A nanobody against peptidase M56 from Paenibacillus

The surface we are looking at, on peptidase M56 from Paenibacillus, is a stretch of beta strands bordered by loops. The nanobody covers aromatic and aliphatic side chains on the strands, and mostly polar or charged ones in the loops, using its three binding loops, CDR1 to CDR3, and part of its framework.

The target sequence is: MSINNIPLSKNITEIDLTAYKKNPDFNDKHTKDADHRYFENFLIVYSSSGEIMKLQTLSESEFSSISGHKLQKLEDVKNKLGNHFVDQSYDSAQSLNAIVYYDKINRTKASFVYPHNNKQDQIVVWTILEKY

The starting nanobody is: EVQLVESGGGVVQPGGSLRLSCAASGSILPNYVMAWYRQAPGKQRELVALITSSGLTSSADSVKGRFTISRVNAKDTVYLQMNSLRPEDTALYYCYMLQFVEPGYVGYWGQGTLVTVSS

Numbering runs sequentially along each chain, with no antibody scheme. Every structure and every effect on binding here is computed rather than measured. Each trial makes substitutions in the current lead, the best design so far, and is compared with it.

We begin with leucine 56 to phenylalanine and glutamate 102 to aspartate. In CDR2, Leu56 rests on target Glu60 and Gln72; in CDR3, Glu102 lies against target Phe26 and hydrogen bonds to Tyr38. The pair ranks about level with the start, which remains the current lead. Phe56 keeps only Gln72, while Asp102 retains its partners and adds a salt bridge to target Lys29. Gains and losses may cancel.

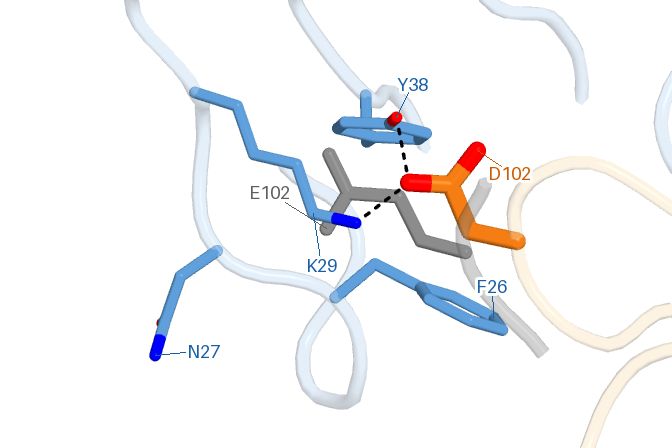
Glutamate 102 to aspartate beside target Phe26, Asn27, Lys29 and Tyr38, with the old side chain gray, the new one orange and target residues blue. Throughout, dashed lines are the polar contacts of just the one model drawn; the text follows the consensus of the predictions, so the two can differ.

Next comes leucine 50 to aspartate, where the CDR2 leucine sits against target Pro115. This design is less likely to bind, by the model, and no reliable binding geometry emerges. A plausible reason is that a carboxylate gives up water in a nonpolar spot and finds no partner in return.

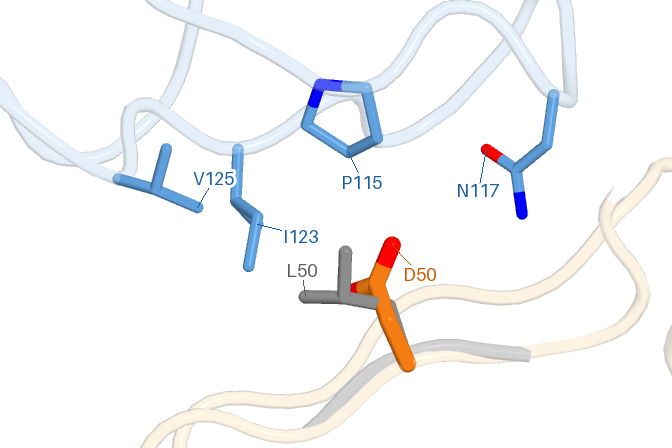
Leucine 50 to aspartate, laid onto the earlier pose, near target Pro115, Ile123 and Val125.

In CDR3 we try tyrosine 105 to isoleucine. The tyrosine leans on target Tyr90 and Trp126 and hydrogen bonds to Gln56. Predicted affinity is essentially unchanged, so the tyrosine stays. Isoleucine loses that bond but keeps both aromatic neighbours, and its backbone bonds to target Gln94. Nonpolar contact seems sufficient in this setting.

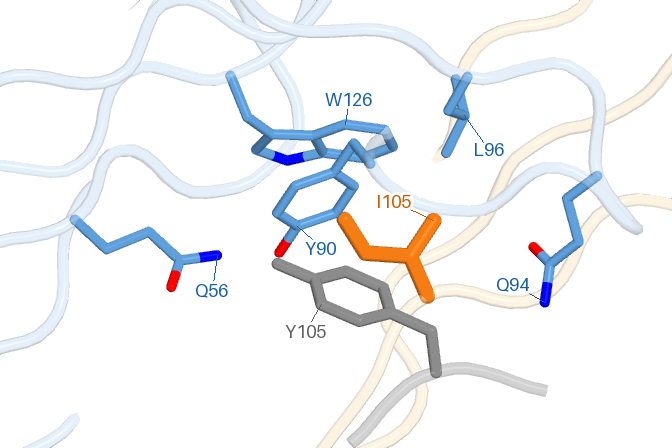
Tyrosine 105 to isoleucine among target Gln56, Tyr90, Gln94 and Trp126.

The following trial combines valine 33 to aspartate with tyrosine 96 to phenylalanine. Val33, in CDR1, touches target Val125 and Trp126, and the binder's Tyr96, in CDR3, hydrogen bonds to target Gln94. The variant underperforms in silico, and the model cannot place it with confidence. A charge against hydrophobic residues could be responsible, as could the missing hydroxyl; we cannot separate them.

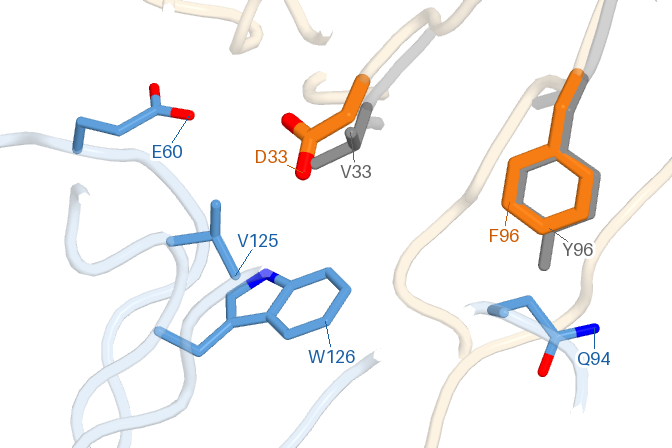
Valine 33 to aspartate and tyrosine 96 to phenylalanine, laid onto the earlier pose, with target Gln94, Val125 and Trp126.

Back in CDR2, we have serine 53 to glycine and serine 54 to alanine. Ser53 only grazes target Glu60, whereas Ser54 hydrogen bonds to it. The prediction is a near tie, and both serines remain. Ala54 loses the bond, but the Gly53 backbone makes one, which may compensate.

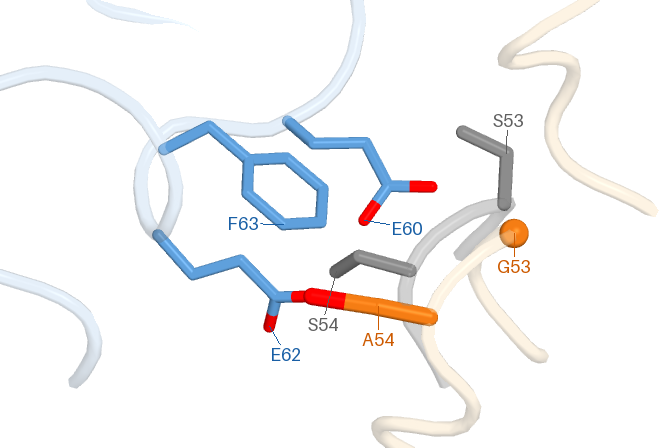
Serine 53 to glycine and serine 54 to alanine near target Glu60, Glu62 and Phe63.

Further along that loop is threonine 57 to serine, at a residue that hardly reaches target Ile123. The ranking holds steady, and the current lead is kept. Serine is just as marginal a contact, so the methyl group probably does little here.

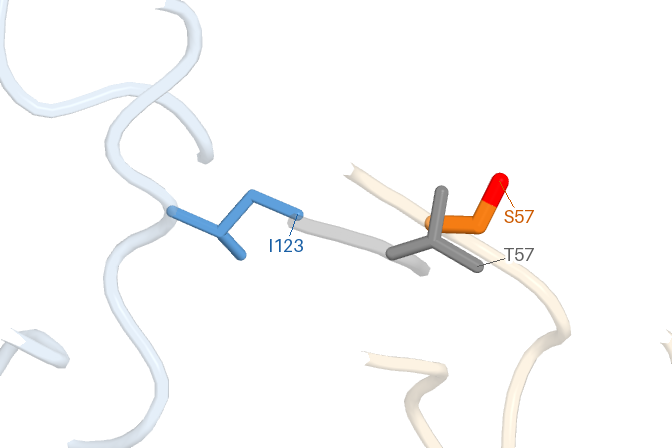
Threonine 57 to serine beside target Ile123.

Now consider glycine 107 to valine, late in CDR3, where the glycine just brushes target Gln94. Valine comes out ahead in the prediction and gives us a new current lead. It settles against Gln94, plausibly filling space that glycine leaves empty. The binder's Tyr37, Ser58 and Asp61 also gain contacts with target loops, while its Tyr105 lets go of target Gln56 and now bonds to Asp91.

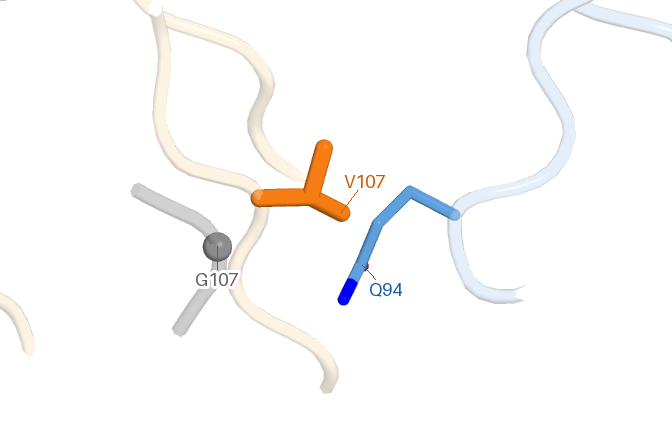
Glycine 107 to valine beside target Gln94.

With Val107 in place, we test threonine 52 to glutamine. This CDR2 threonine presses against target Glu60 and hydrogen bonds to it. The result ranks lower. Glutamine bonds to the backbone of target Val124 instead, and the binder's Leu56 and Ser58 lose their hold on target Ile123 and Asp121. The longer side chain appears to unsettle the loop.

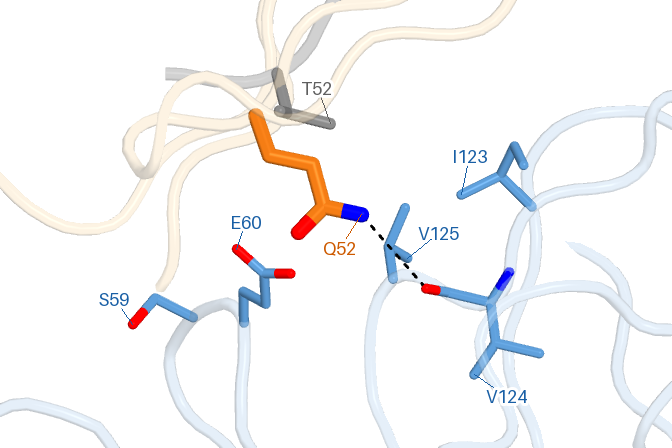
Threonine 52 to glutamine among target Glu60, Ile123 and Val124.

Then comes threonine 52 to arginine, together with tyrosine 105 to threonine. Thr52 holds target Glu60, and Tyr105 spans target Tyr90, Asp91, Leu96 and Trp126. Predicted affinity is lower, and the nanobody shifts on the target. Arginine, like glutamine, goes to the Val124 backbone, forming no salt bridge with Glu60, and Thr105 keeps only Trp126. Either substitution could be at fault.

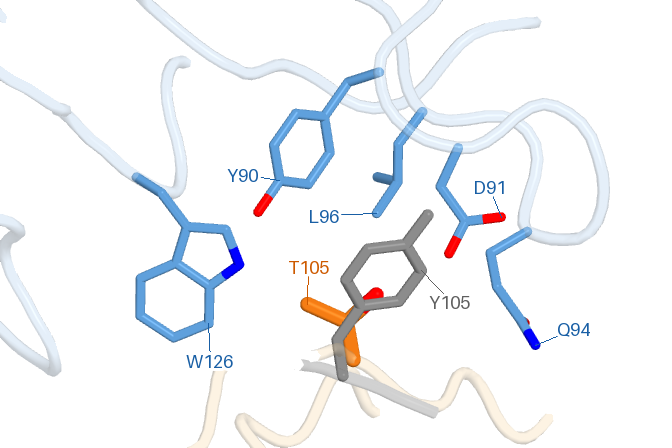
Tyrosine 105 to threonine among target Tyr90, Asp91, Leu96 and Trp126.

We turn to phenylalanine 100 to valine. This CDR3 ring nestles among target Phe26, Tyr38, Leu43 and Leu58. The variant comes out behind in the prediction. Valine keeps Leu58 and meets Trp126 but loses the rest, so it may be too small for this hydrophobic patch.

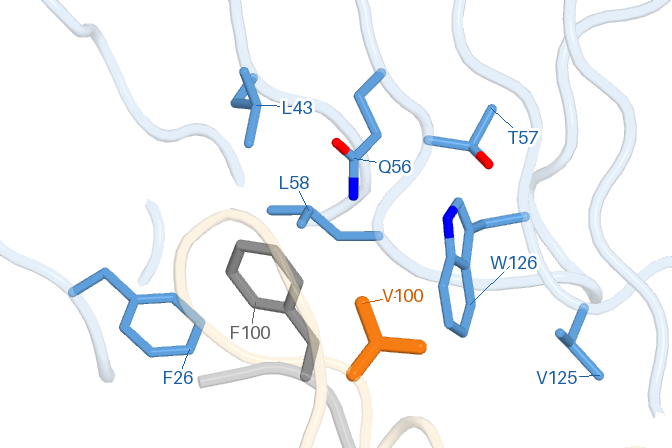
Phenylalanine 100 to valine among target Phe26, Leu43, Leu58 and Trp126.

Another trial pairs phenylalanine 100 to methionine with glutamate 102 to glutamine. Phe100 occupies that same patch, and in the current lead Glu102 lies on target Phe26 and Tyr38 with a salt bridge to Lys29. This design outperforms in silico, and both substitutions are carried forward. Gln102 keeps those neighbours, trading the salt bridge for a hydrogen bond to the backbone of target Asn27. Met100 touches Leu58 and Trp126, as valine did, so its contacts alone do not explain the gain, and this trial cannot divide the credit.

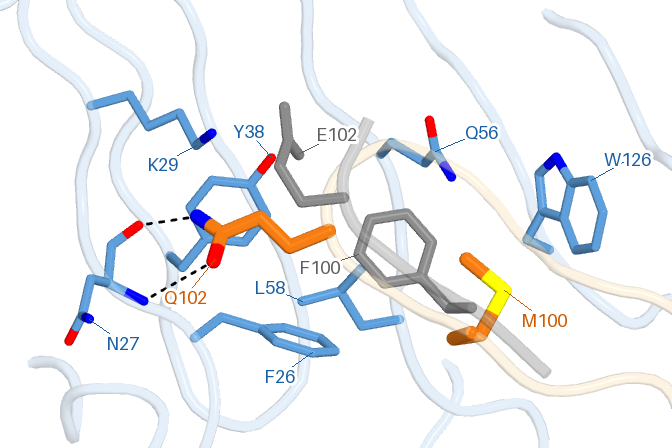
Phenylalanine 100 to methionine and glutamate 102 to glutamine, with target Phe26, Asn27, Lys29, Leu58 and Trp126.

From there we try tyrosine 105 to glutamine, replacing the ring that covers target Tyr90, Leu96 and Trp126 and bonds to Asp91. By the model, the variant is less likely to bind. Glutamine gains hydrogen bonds to target Gln94 but leaves Tyr90 and Asp91. Since isoleucine was tolerated earlier, the likely cost is lost nonpolar bulk.

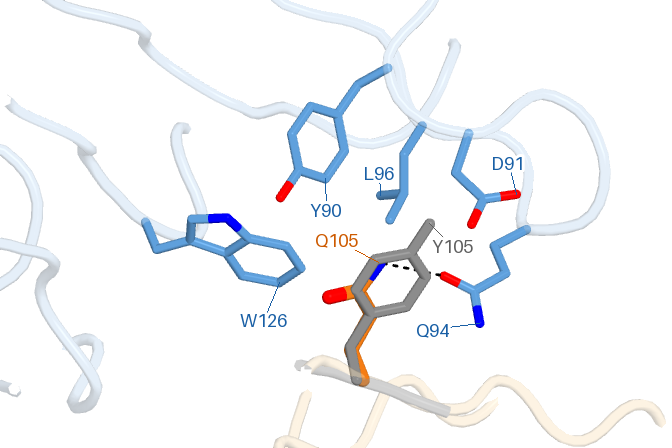
Tyrosine 105 to glutamine among target Tyr90, Asp91, Gln94 and Trp126.

In CDR1, tyrosine 32 to leucine alters a residue that scarcely touches target Glu60. Predicted affinity is higher, and this becomes the current lead. Leucine tucks against target Ser59 and Trp126, and the binder's Ser53 now bonds to Glu60 through both backbone and side chain. The smaller, nonpolar residue seems to fit better and may help seat CDR2.

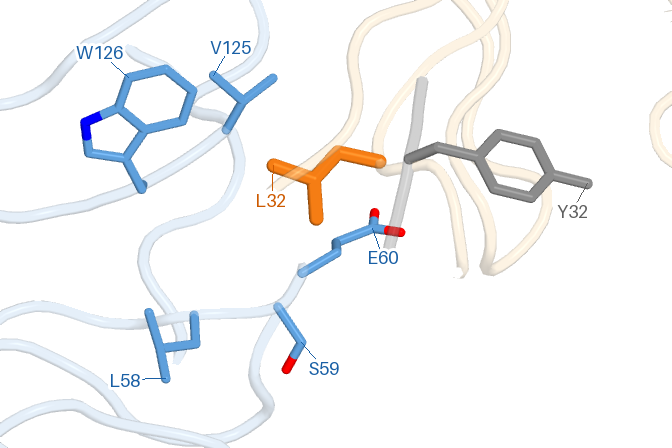
Tyrosine 32 to leucine near target Ser59, Glu60 and Trp126.

Next is glutamine 102 to glutamate on its own. The glutamine contacts target Phe26, Lys29 and Tyr38 and bonds to the Asn27 backbone. The design ranks lower, so glutamine stays. Glutamate loses that bond and the Tyr38 contact, and forms no salt bridge this time. An amide can donate a hydrogen bond where a carboxylate cannot, which suggests that glutamine contributed to the earlier paired gain.

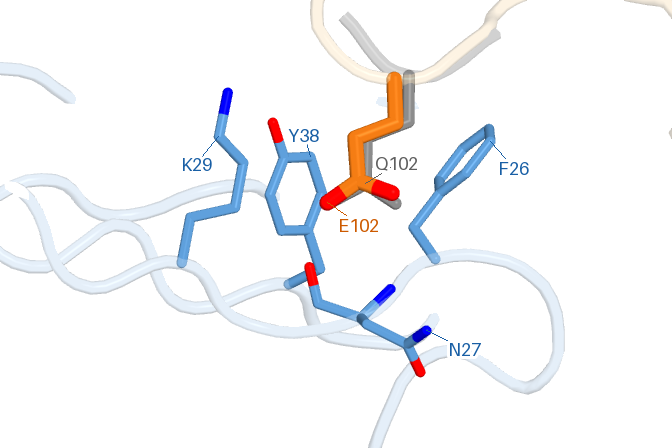
Glutamine 102 to glutamate beside target Phe26, Asn27, Lys29 and Tyr38.

One position along is proline 103 to serine, where the proline has no lasting contact with the target. The model sees little difference, and proline is retained. Serine makes no steady contact either, though the binder's Gln102 trades its contact with target Lys29 for a backbone bond to Tyr38.

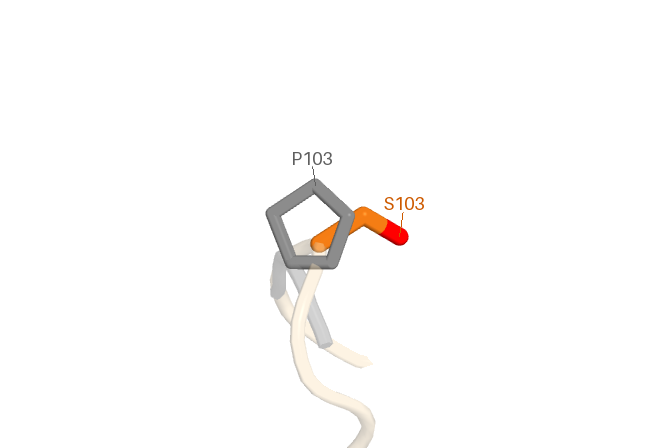
Proline 103 to serine, with no target residue close enough to draw.

Now take tyrosine 105 to arginine, again at the ring that lies on target Tyr90, Leu96 and Trp126 and bonds to Asp91. It comes out far behind in the prediction. Arginine does form a salt bridge with Asp91 and a hydrogen bond to Gln94, but it loses Leu96, and the binder's Trp109 loses its own bond to Gln94. Burying a charge in this largely hydrophobic site probably costs more than the salt bridge repays.

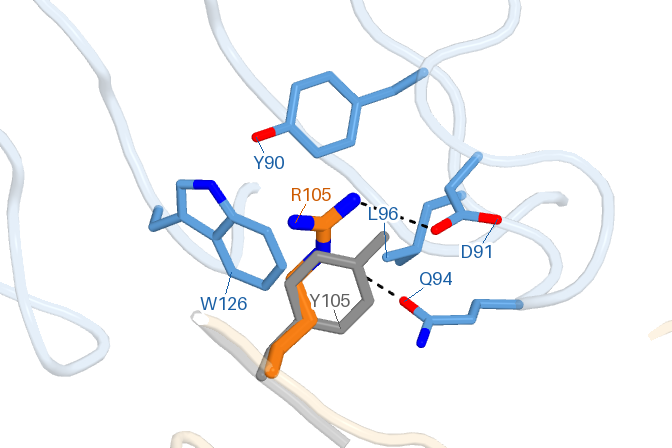
Tyrosine 105 to arginine among target Tyr90, Asp91, Gln94, Leu96 and Trp126.

We then combine proline 30 to tyrosine with glutamine 102 to tyrosine. Pro30, in CDR1, skims target Asp25, while Gln102 sits among target Phe26, Lys29 and Tyr38, bonded to the Asn27 backbone. Predicted affinity is much lower. Tyr30 reaches target Asn23, Asp25 and Phe26, but the binder's Leu29 loses Phe26, and Tyr102 lacks the Asn27 bond. The rings may crowd this edge, though neither is tested alone.

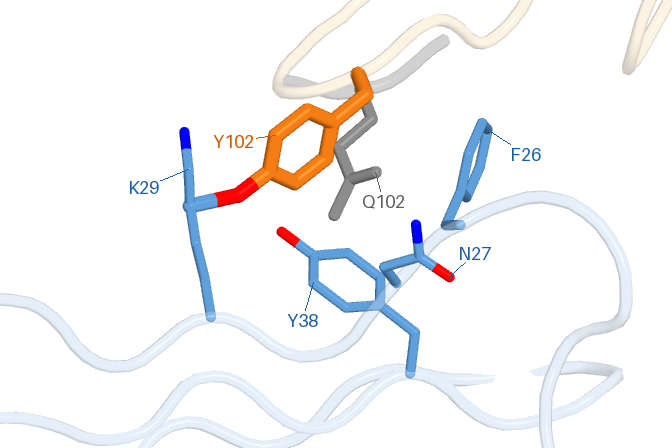
Glutamine 102 to tyrosine beside target Phe26, Asn27, Lys29 and Tyr38.

In CDR2, serine 53 to threonine changes a residue that holds target Glu60 by backbone and side chain. The two designs rank about equally, and serine stays. Threonine keeps only the backbone bond, suggesting that the side-chain bond adds little.

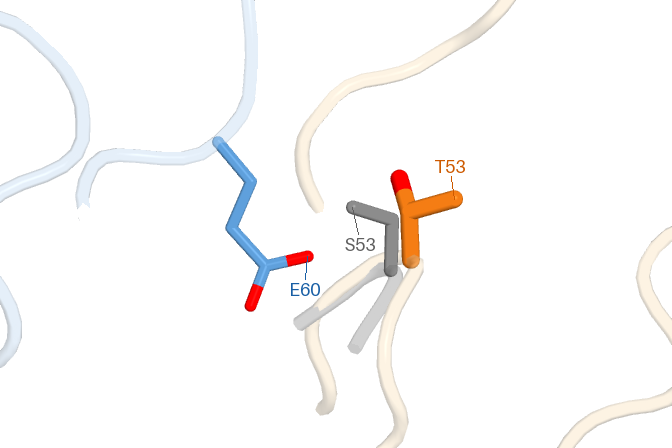
Serine 53 to threonine beside target Glu60.

The best design overall therefore carries tyrosine 32 to leucine, phenylalanine 100 to methionine, glutamate 102 to glutamine and glycine 107 to valine. It ranks far higher than the start, and its interface is predicted with confidence.

Its sequence is: EVQLVESGGGVVQPGGSLRLSCAASGSILPNLVMAWYRQAPGKQRELVALITSSGLTSSADSVKGRFTISRVNAKDTVYLQMNSLRPEDTALYYCYMLQMVQPGYVVYWGQGTLVTVSS

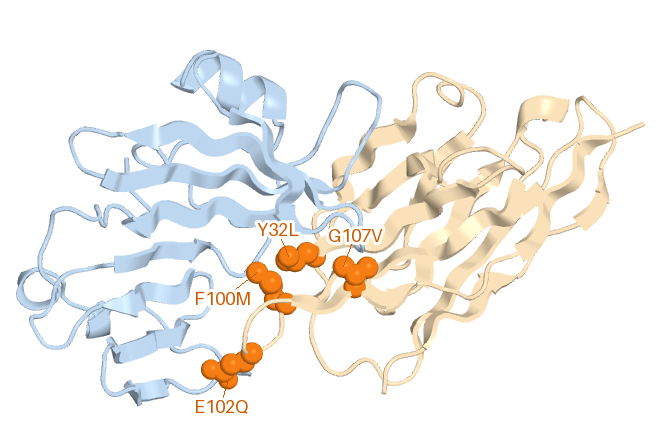
The final complex, with the target pale blue, the binder pale orange and the side chains that differ from the start as orange spheres.

So what does this target want? The predictions favor nonpolar coverage around its Trp126, supplied by the binder's Leu32, Leu98, Met100 and Tyr105, with binder Leu50 on target Pro115 and Ile123. Position 105 suits a sizeable hydrophobic side chain, and position 100 seems to need more reach than valine offers.

Around the rim, they favor a short hydrogen-bonding threonine at 52 for target Glu60, a neutral amide at 102 for the target's Asn27 backbone, and valine at 107 against target Gln94. Binder positions 53, 54, 57 and 103 tolerate the modest changes tried.

They disfavor charge at 50 or 105, glutamine at 105, long side chains at 52, and tyrosines at 30 and 102 together. Aspartate at 33 combined with phenylalanine at 96 also fares poorly. On this modelled surface, an added salt bridge or hydrogen bond is a poor exchange for hydrophobic fit.